Researcher: The target is a DUF2829 domain-containing protein from Bacteroidales: MKSERAEAYINANEMDAAYLVDKDGCGWAVIGIHQARKAVELAEQEAEERVYEKLTRWNDPKNRPPYGLWVLMKVFRIGGEPIYAGSFELGNVWVTEGGLVFTDDAENDDEYVVGWREIL

The starting binder is a nanobody, numbered sequentially along its chain: QVQLQESGGGLVQAGGSLRLSCAASERLSSRDPMGWFRQGPGKEREFAAAIIGSEGYTYYADSVKGRFTISRDNDKNTVYLQMNSLKPDDTAVYYCAAAPFRSGFLIGDEGSYDYWGQGTQVTVSS

The predicted pose of the binder on its target:
Amino acid sequence: MKSERAEAYINANEMDAAYLVDKDGCGWAVIGIHQARKAVELAEQEAEERVYEKLTRWNDPKNRPPYGLWVLMKVFRIGGEPIYAGSFELGNVWVTEGGLVFTDDAENDDEYVVGWREIL
Amino acid sequence: QVQLQESGGGLVQAGGSLRLSCAASERLSSRDPMGWFRQGPGKEREFAAAIIGSEGYTYYADSVKGRFTISRDNDKNTVYLQMNSLKPDDTAVYYCAAAPFRSGFLIGDEGSYDYWGQGTQVTVSS
Repeated sequence: MKSERAEAYINANEMDAAYLVDKDGCGWAVIGIHQARKAVELAEQEAEERVYEKLTRWNDPKNRPPYGLWVLMKVFRIGGEPIYAGSFELGNVWVTEGGLVFTDDAENDDEYVVGWREIL
Repeated sequence: QVQLQESGGGLVQAGGSLRLSCAASERLSSRDPMGWFRQGPGKEREFAAAIIGSEGYTYYADSVKGRFTISRDNDKNTVYLQMNSLKPDDTAVYYCAAAPFRSGFLIGDEGSYDYWGQGTQVTVSS
């Protein structure tokens, strides 16, 4: 995927009046080395931001993991959001390593799963 | 108000098998957890096995894994405990227990279960 941020910078700073022309009359558009380095910096910054978002993102519990897949689950609880290791199981139930159970129907529940991610 | 009735207890030789049944007097949701606890002579009541959820997720105490199998017949509101390779240490009163399906349920904790049977004696002779 191209960096939109870098592409926008290049387009805004392209030297329209400057071409390199070969002996056959073919031309190339150019940019300065300083602008090229800035475009690379913007692309790197954008890539770092995407990685950070991916590493900190929790999957929506409505988008359930495969049954039996070992996951981390984040649970809403008054006073905090504890994290458990466990799985989503047949019968639409979250079961933790220690045998604690959360339903997929959290109407008026004090505790329910708000996110999950695969354990790598 | 749910009544649970165990049956199938008795005397069996070590290495033998026995099948317990627990019938509920009125409908439980097919999702509602049902399980078995046991209390040996001079011991505290301990978790043995449970089945939870509409598809029957099973959970076992380490002491019975591989020897005991829990199953459920939702049409009859009945849960079964097949006990194989029985040992004298399996001698106990076996209690059926159940609870409404809810978040915060702790499978191995007797305090999470709302309904209890009267118990059935299983005696394993050496």

Modeller: Every structure and outcome here comes from a prediction model, with no binding measured.

Researcher: Would p.Ser103Met in the binder disrupt binding to the target?

Modeller: Yes, binding is predicted to be severely disrupted. Ser103, in CDR3, lies against target Phe102 and Asp109 and hydrogen-bonds to target Thr103 and Asp109. With methionine, no reliable bound arrangement emerges. Losing the hydroxyl and adding bulk probably spoils a snug polar site.

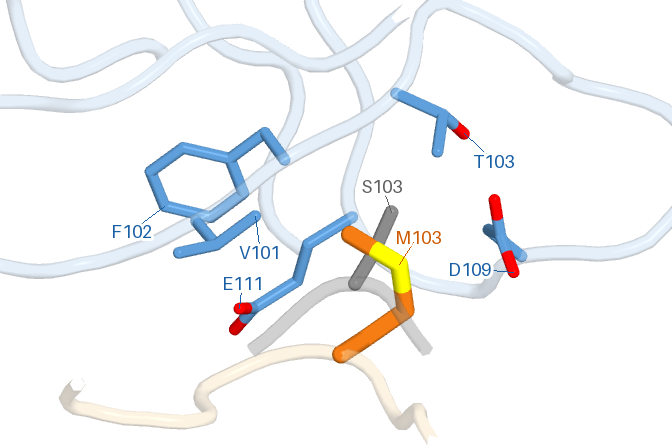
The p.Ser103Met site, with the old side chain gray, the new one orange, and target residues including Phe102, Thr103 and Asp109 blue. Throughout, dashed lines are the polar contacts of just the one model drawn; the text follows the consensus of the predictions, so the two can differ.

Researcher: Predict the effect of p.Gly104Ile on complex formation.

Modeller: Complex formation is predicted to be strongly disfavoured. Gly104, also in CDR3, makes a backbone-to-backbone hydrogen bond with Val101 on a target strand. The isoleucine variant cannot be placed with confidence, perhaps because a branched side chain keeps the two backbones apart.

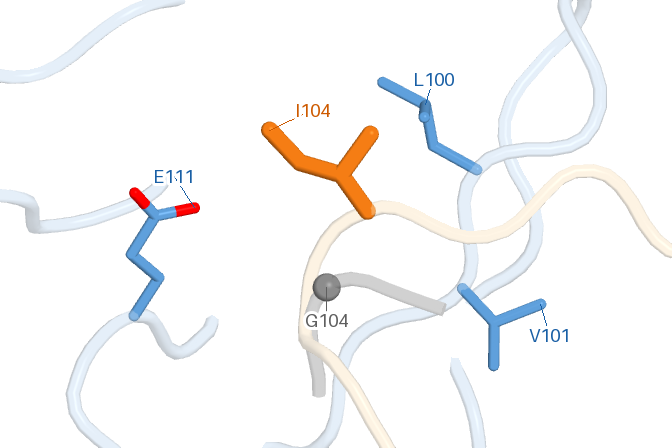
Mutation p.Gly104Ile beside target Leu100, Val101 and Glu111.

Researcher: So if I introduce p.Phe105Asp, p.Ser112Glu and p.Asp114Asn, does binding go down?

Modeller: Yes, predicted binding drops sharply, leaving no dependable complex. Of these CDR3 residues, only Phe105 has steady target contacts, resting on target Val101 and pairing with its backbone. Aspartate would suit that hydrophobic neighbour poorly, but the three mutations cannot be judged separately.

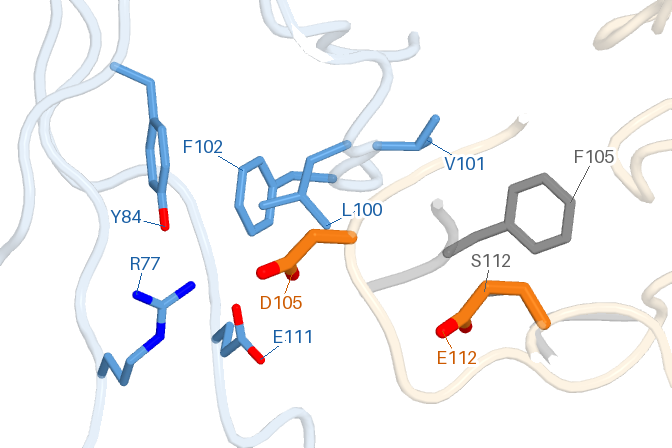
Mutations p.Phe105Asp and p.Ser112Glu, overlaid on the earlier pose, with target Arg77, Tyr84, Val101 and Glu111.

Researcher: Would p.Gly104Tyr disrupt binding?

Modeller: Yes, modelled binding is far worse than for the starting design. Where glycine bonds to the backbone of target Val101, tyrosine leaves the docking uncertain. A flat ring seems no easier to accommodate than a branched chain.

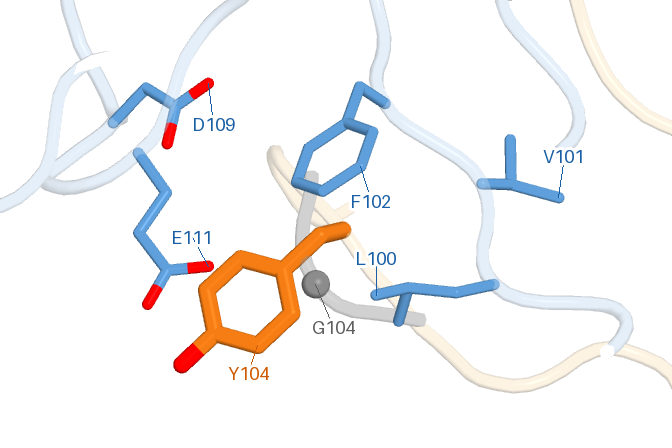
Mutation p.Gly104Tyr among target Leu100, Val101, Phe102, Asp109 and Glu111.

Researcher: What do p.Ile52Arg, p.Phe101Thr and p.Ile107Glu together do to complex formation?

Modeller: It is predicted to be heavily disfavoured, with no trustworthy pose. In the starting binder, CDR2's Ile52 touches target Val101. In CDR3, Phe101 covers target Val93 and Thr103, while Ile107 meets target Gly99 and Val101. Adding two charges and removing a ring plausibly mismatches this largely nonpolar surface, though no single mutation can be blamed.

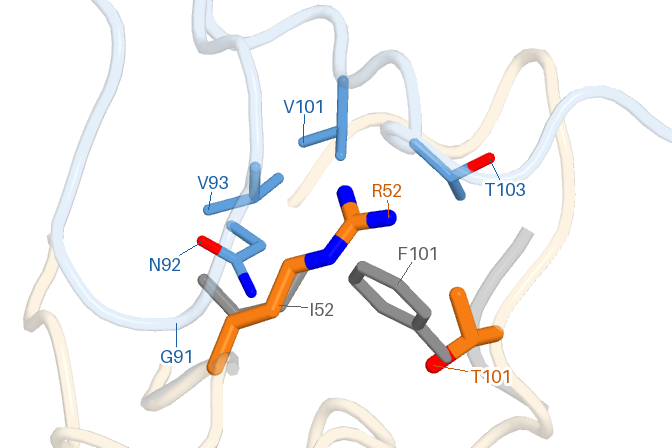
Mutations p.Phe101Thr and p.Ile52Arg, overlaid on the earlier pose, near target Val93, Val101 and Thr103.

Researcher: If I introduce p.Gly104Ser, does binding go down?

Modeller: Yes, it is expected to drop, though less steeply than with isoleucine or tyrosine. Even serine gives no assured placement, suggesting that the approach to target Val101 needs either glycine's tiny size or its unusual backbone freedom.

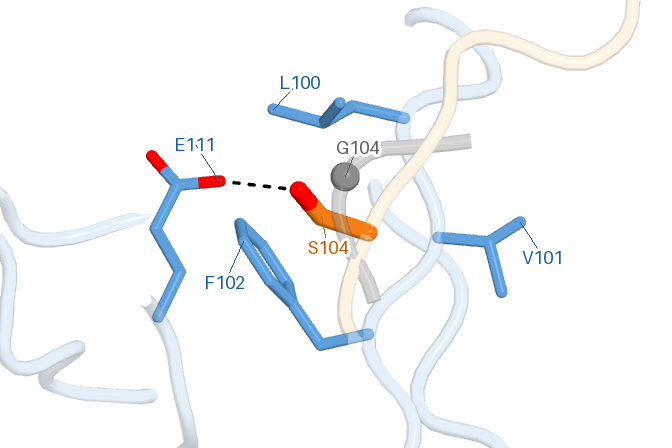
Mutation p.Gly104Ser with target Leu100, Val101, Phe102 and Glu111.

Researcher: Would p.Gly104Phe disrupt binding?

Modeller: Yes, the predicted loss is large, and the bound position is unresolved. Phenylalanine fares like tyrosine, so bulk beside the backbone bond to target Val101 is a likelier problem than tyrosine's hydroxyl. The starting design remains the current lead.

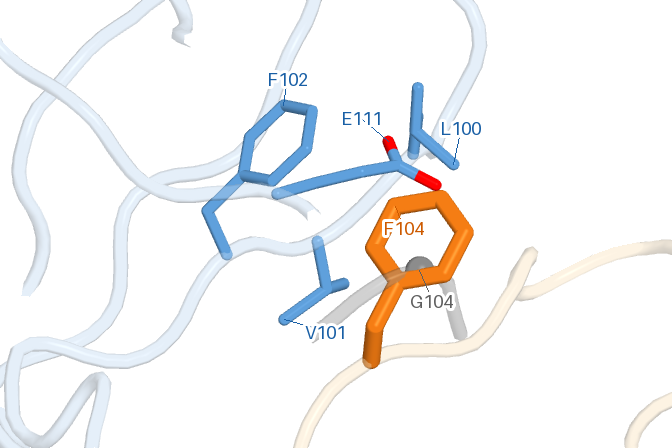
Mutation p.Gly104Phe, overlaid on the earlier pose, beside target Leu100, Val101, Phe102 and Glu111.

Researcher: Predict the outcome of p.Phe101Tyr for complex formation.

Modeller: Complex formation is predicted to be favoured. The ring keeps its contacts with target Val93 and Thr103, and tyrosine adds a hydrogen bond to the backbone of target Asn92. The benefit probably comes from gaining a polar contact without giving up packing. This becomes the current lead.

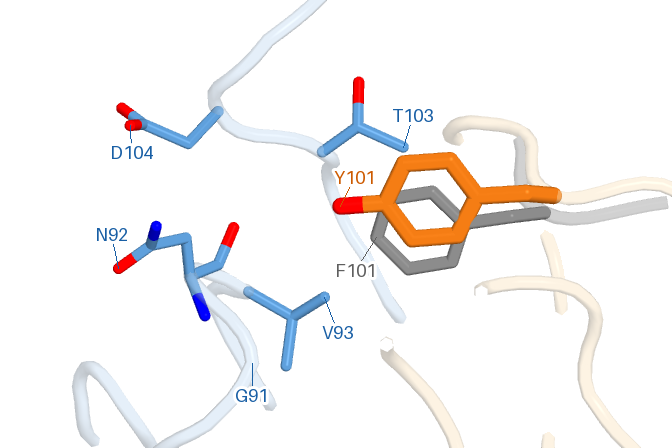
Mutation p.Phe101Tyr near target Asn92, Val93 and Thr103.

Researcher: So if I add p.Tyr57Val to that lead, does binding go down?

Modeller: Yes, computed binding falls. Tyr57, in CDR2, lies against target Glu89 and Val95. Valine touches target Glu89 and Leu90, while binder Tyr59 takes up the contact with Val95. The smaller side chain may fit less well, but these contacts alone do not establish why. The current lead keeps Tyr57.

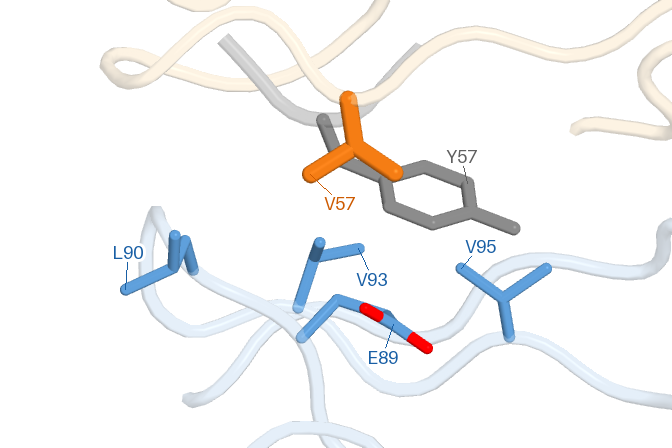
Mutation p.Tyr57Val with target Glu89, Leu90, Val93 and Val95.

Researcher: Would combining p.Glu55Lys, p.Tyr101Arg and p.Leu106Ile disrupt binding?

Modeller: Yes, severe disruption is predicted, without a credible docked structure. In the current lead, CDR2's Glu55 touches target Leu90, CDR3's Leu106 meets target Gly99 and Leu100, and Tyr101 engages target Asn92, Val93 and Thr103. Losing the ring could matter, as could the charge reversal or altered branching. This round cannot distinguish them.

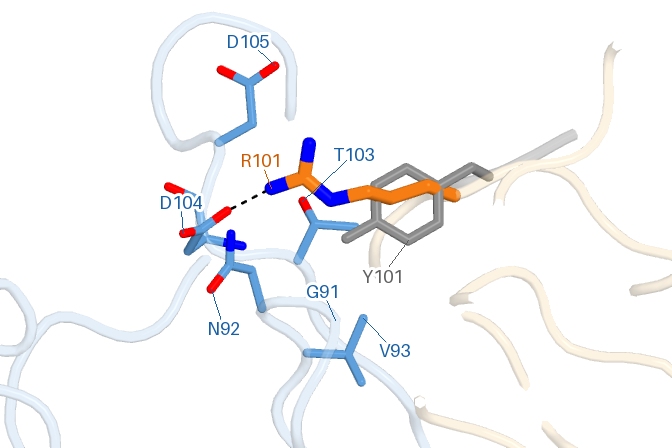
Mutation p.Tyr101Arg near target Asn92, Val93, Thr103, Asp104 and Asp105.

Researcher: How does p.Tyr57Pro affect complex formation?

Modeller: It is predicted to be favoured, so Pro57 joins Tyr101 in the current lead. Proline keeps the contact with target Glu89, binder Tyr59 takes over target Val95, and Arg31 in CDR1 gains a hydrogen bond to the backbone of target Gly91. Valine brings the same Tyr59 contact, so that alone cannot explain the gain. Proline's constrained backbone may subtly reseat the binder.

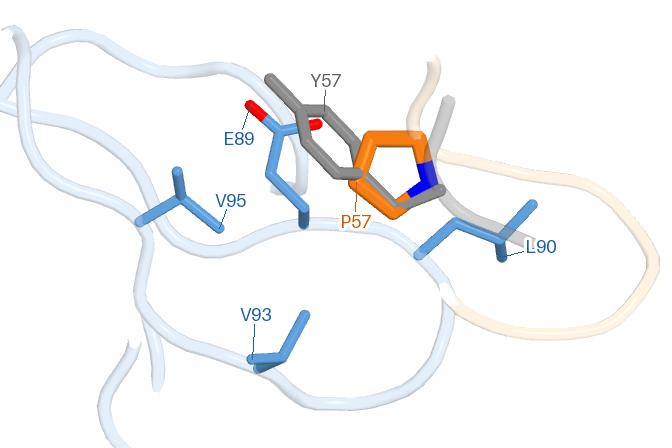
Mutation p.Tyr57Pro beside target Glu89, Leu90, Val93 and Val95.

Researcher: If I introduce p.Pro33Ala, p.Ile52Leu and p.Pro57Phe, does binding go down?

Modeller: No, predicted binding goes up, and all three enter the current lead. Phe57 reaches target Val95 as well as Glu89. Leu52 only grazes target Val101, where isoleucine brushes Val93, Val95 and Val101. Position 33, in CDR1, has no consistent contact either way. Elsewhere, binder Arg31 settles against target Thr103, and binder Tyr59 hydrogen-bonds to the backbones of target Glu97 and Gly99. Renewed aromatic packing and those bonds may help, but the credit belongs to the combination.

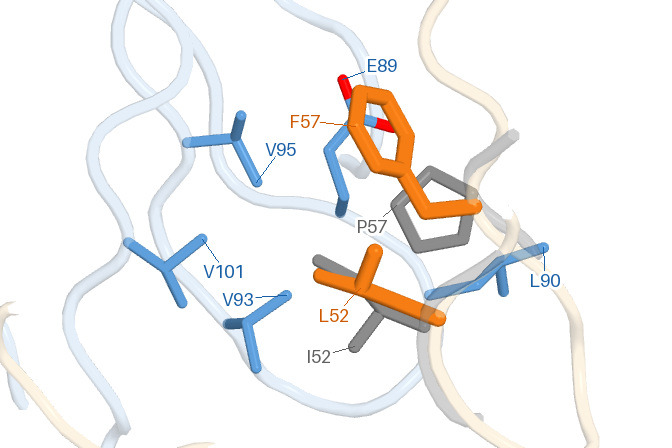
Mutations p.Pro57Phe and p.Ile52Leu with target Glu89, Val93, Val95 and Val101.

Researcher: Would p.Ile107Gln disrupt binding?

Modeller: Yes, binding is predicted to weaken. Glutamine preserves isoleucine's backbone bond to target Gly99 and its contacts with Gly99 and Val101, even adding a hydrogen bond to the Gly99 backbone. However, binder Arg31 loses a salt bridge to target Asp104. That loss, or a polar amide beside valine, may outweigh the extra bond. Ile107 stays.

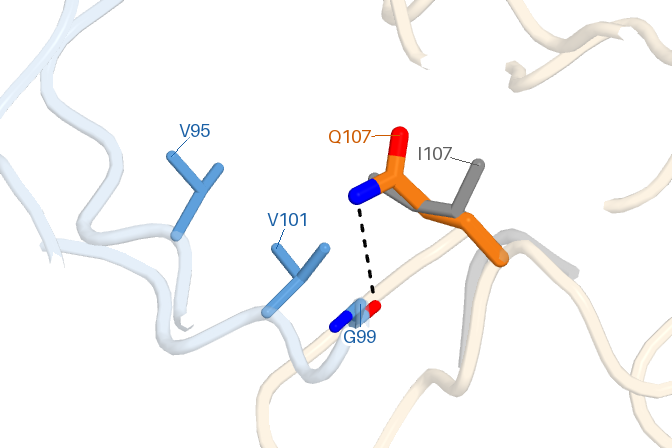
Mutation p.Ile107Gln near target Val95, Gly99 and Val101.

Researcher: Predict what p.Arg102Phe does to complex formation.

Modeller: It is predicted to be strongly disfavoured. Arg102, in CDR3, only skims target Val101 and Thr103. Phenylalanine presses against target Val101, as binder Leu52 now does, and binder Tyr101 gains packing and a hydrogen bond with target Asp109. Meanwhile, binder Tyr59 loses its bonds to target Glu97 and Gly99 and its packing against Gly99. The local gains seem to cost a better arrangement elsewhere, and the current lead is unchanged.

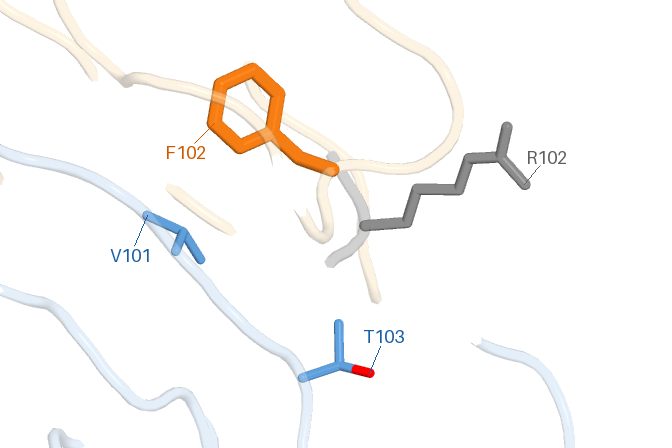
Mutation p.Arg102Phe beside target Val101 and Thr103.

Researcher: So if I introduce p.Ile107His, does binding go down?

Modeller: Yes, modelled binding falls steeply. Isoleucine fits against target Gly99 and Val101, whereas histidine yields no reliable complex. Its rigid polar ring may be harder to accommodate on this nonpolar patch than flexible glutamine.

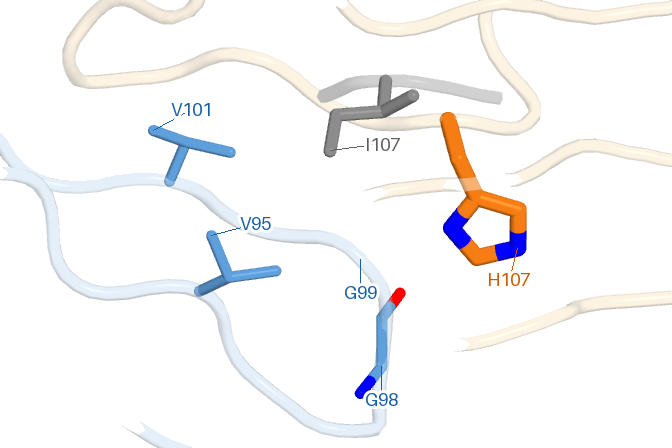
Mutation p.Ile107His with target Val95, Gly98, Gly99 and Val101.

Researcher: Would p.Arg31Lys, p.Ser103Lys and p.Gly104Leu together disrupt binding?

Modeller: Yes, a large loss is predicted, with no convincing bound structure. In the current lead, Arg31 touches target Thr103 and forms salt bridges with Asp104 and Asp105. Binder Ser103 bonds to target Thr103 and Asp109, and the Gly104 backbone to target Val101 and Glu111. Crowding at binder positions 103 and 104 would fit earlier rounds, though each mutation's share is unknown.

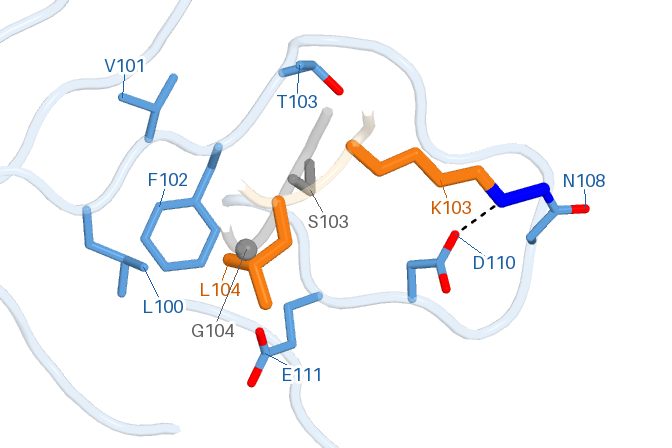
Mutations p.Ser103Lys and p.Gly104Leu among target Val101, Phe102, Thr103 and Glu111.

Researcher: Which design comes out best overall?

Modeller: The one carrying p.Pro33Ala, p.Ile52Leu, p.Tyr57Phe and p.Phe101Tyr relative to the start. It is predicted to be far better than the starting design, with a confidently modelled interface.

Its sequence is: QVQLQESGGGLVQAGGSLRLSCAASERLSSRDAMGWFRQGPGKEREFAAAILGSEGFTYYADSVKGRFTISRDNDKNTVYLQMNSLKPDDTAVYYCAAAPYRSGFLIGDEGSYDYWGQGTQVTVSS

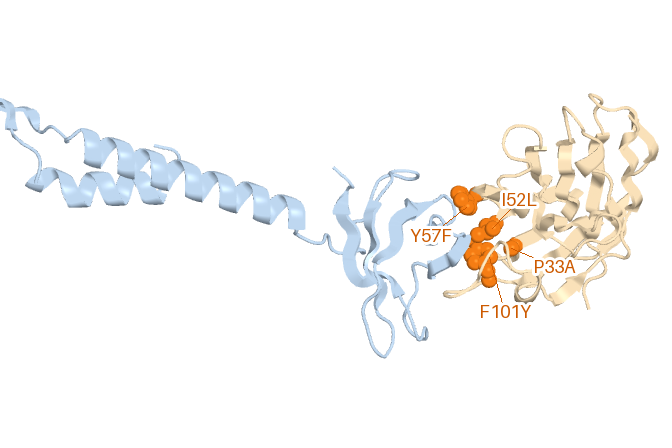
The whole final complex, with the target pale blue, the binder pale orange and side chains that differ from the start as orange spheres.

Researcher: What does this target want from a binder?

Modeller: The predictions favour a CDR3 that pairs its backbone with the target strand at Gly99 and Val101. On the binder, that goes with a small hydrogen-bonding serine at 103, glycine at 104, and hydrophobic Phe105, Leu106 and Ile107, although only Ile107 of those three is varied alone. Tyrosine is preferred over phenylalanine at binder position 101, but its bond to target Asn92 does not persist in the best design.

Around that core, the favoured design sets Arg31 against target Asp104 and Asp105, Glu55 against target Leu90, and Tyr59 against the backbones of target Glu97 and Gly99. Binder position 57 follows no simple size rule: proline beats tyrosine, valine trails it, and phenylalanine succeeds as part of a combination.

The predictions argue against every side chain tried at binder position 104, long ones at 103, polar ones at 107 and phenylalanine at 102. They also warn against trusting an added contact when Arg31 or Tyr59 loses its hold elsewhere.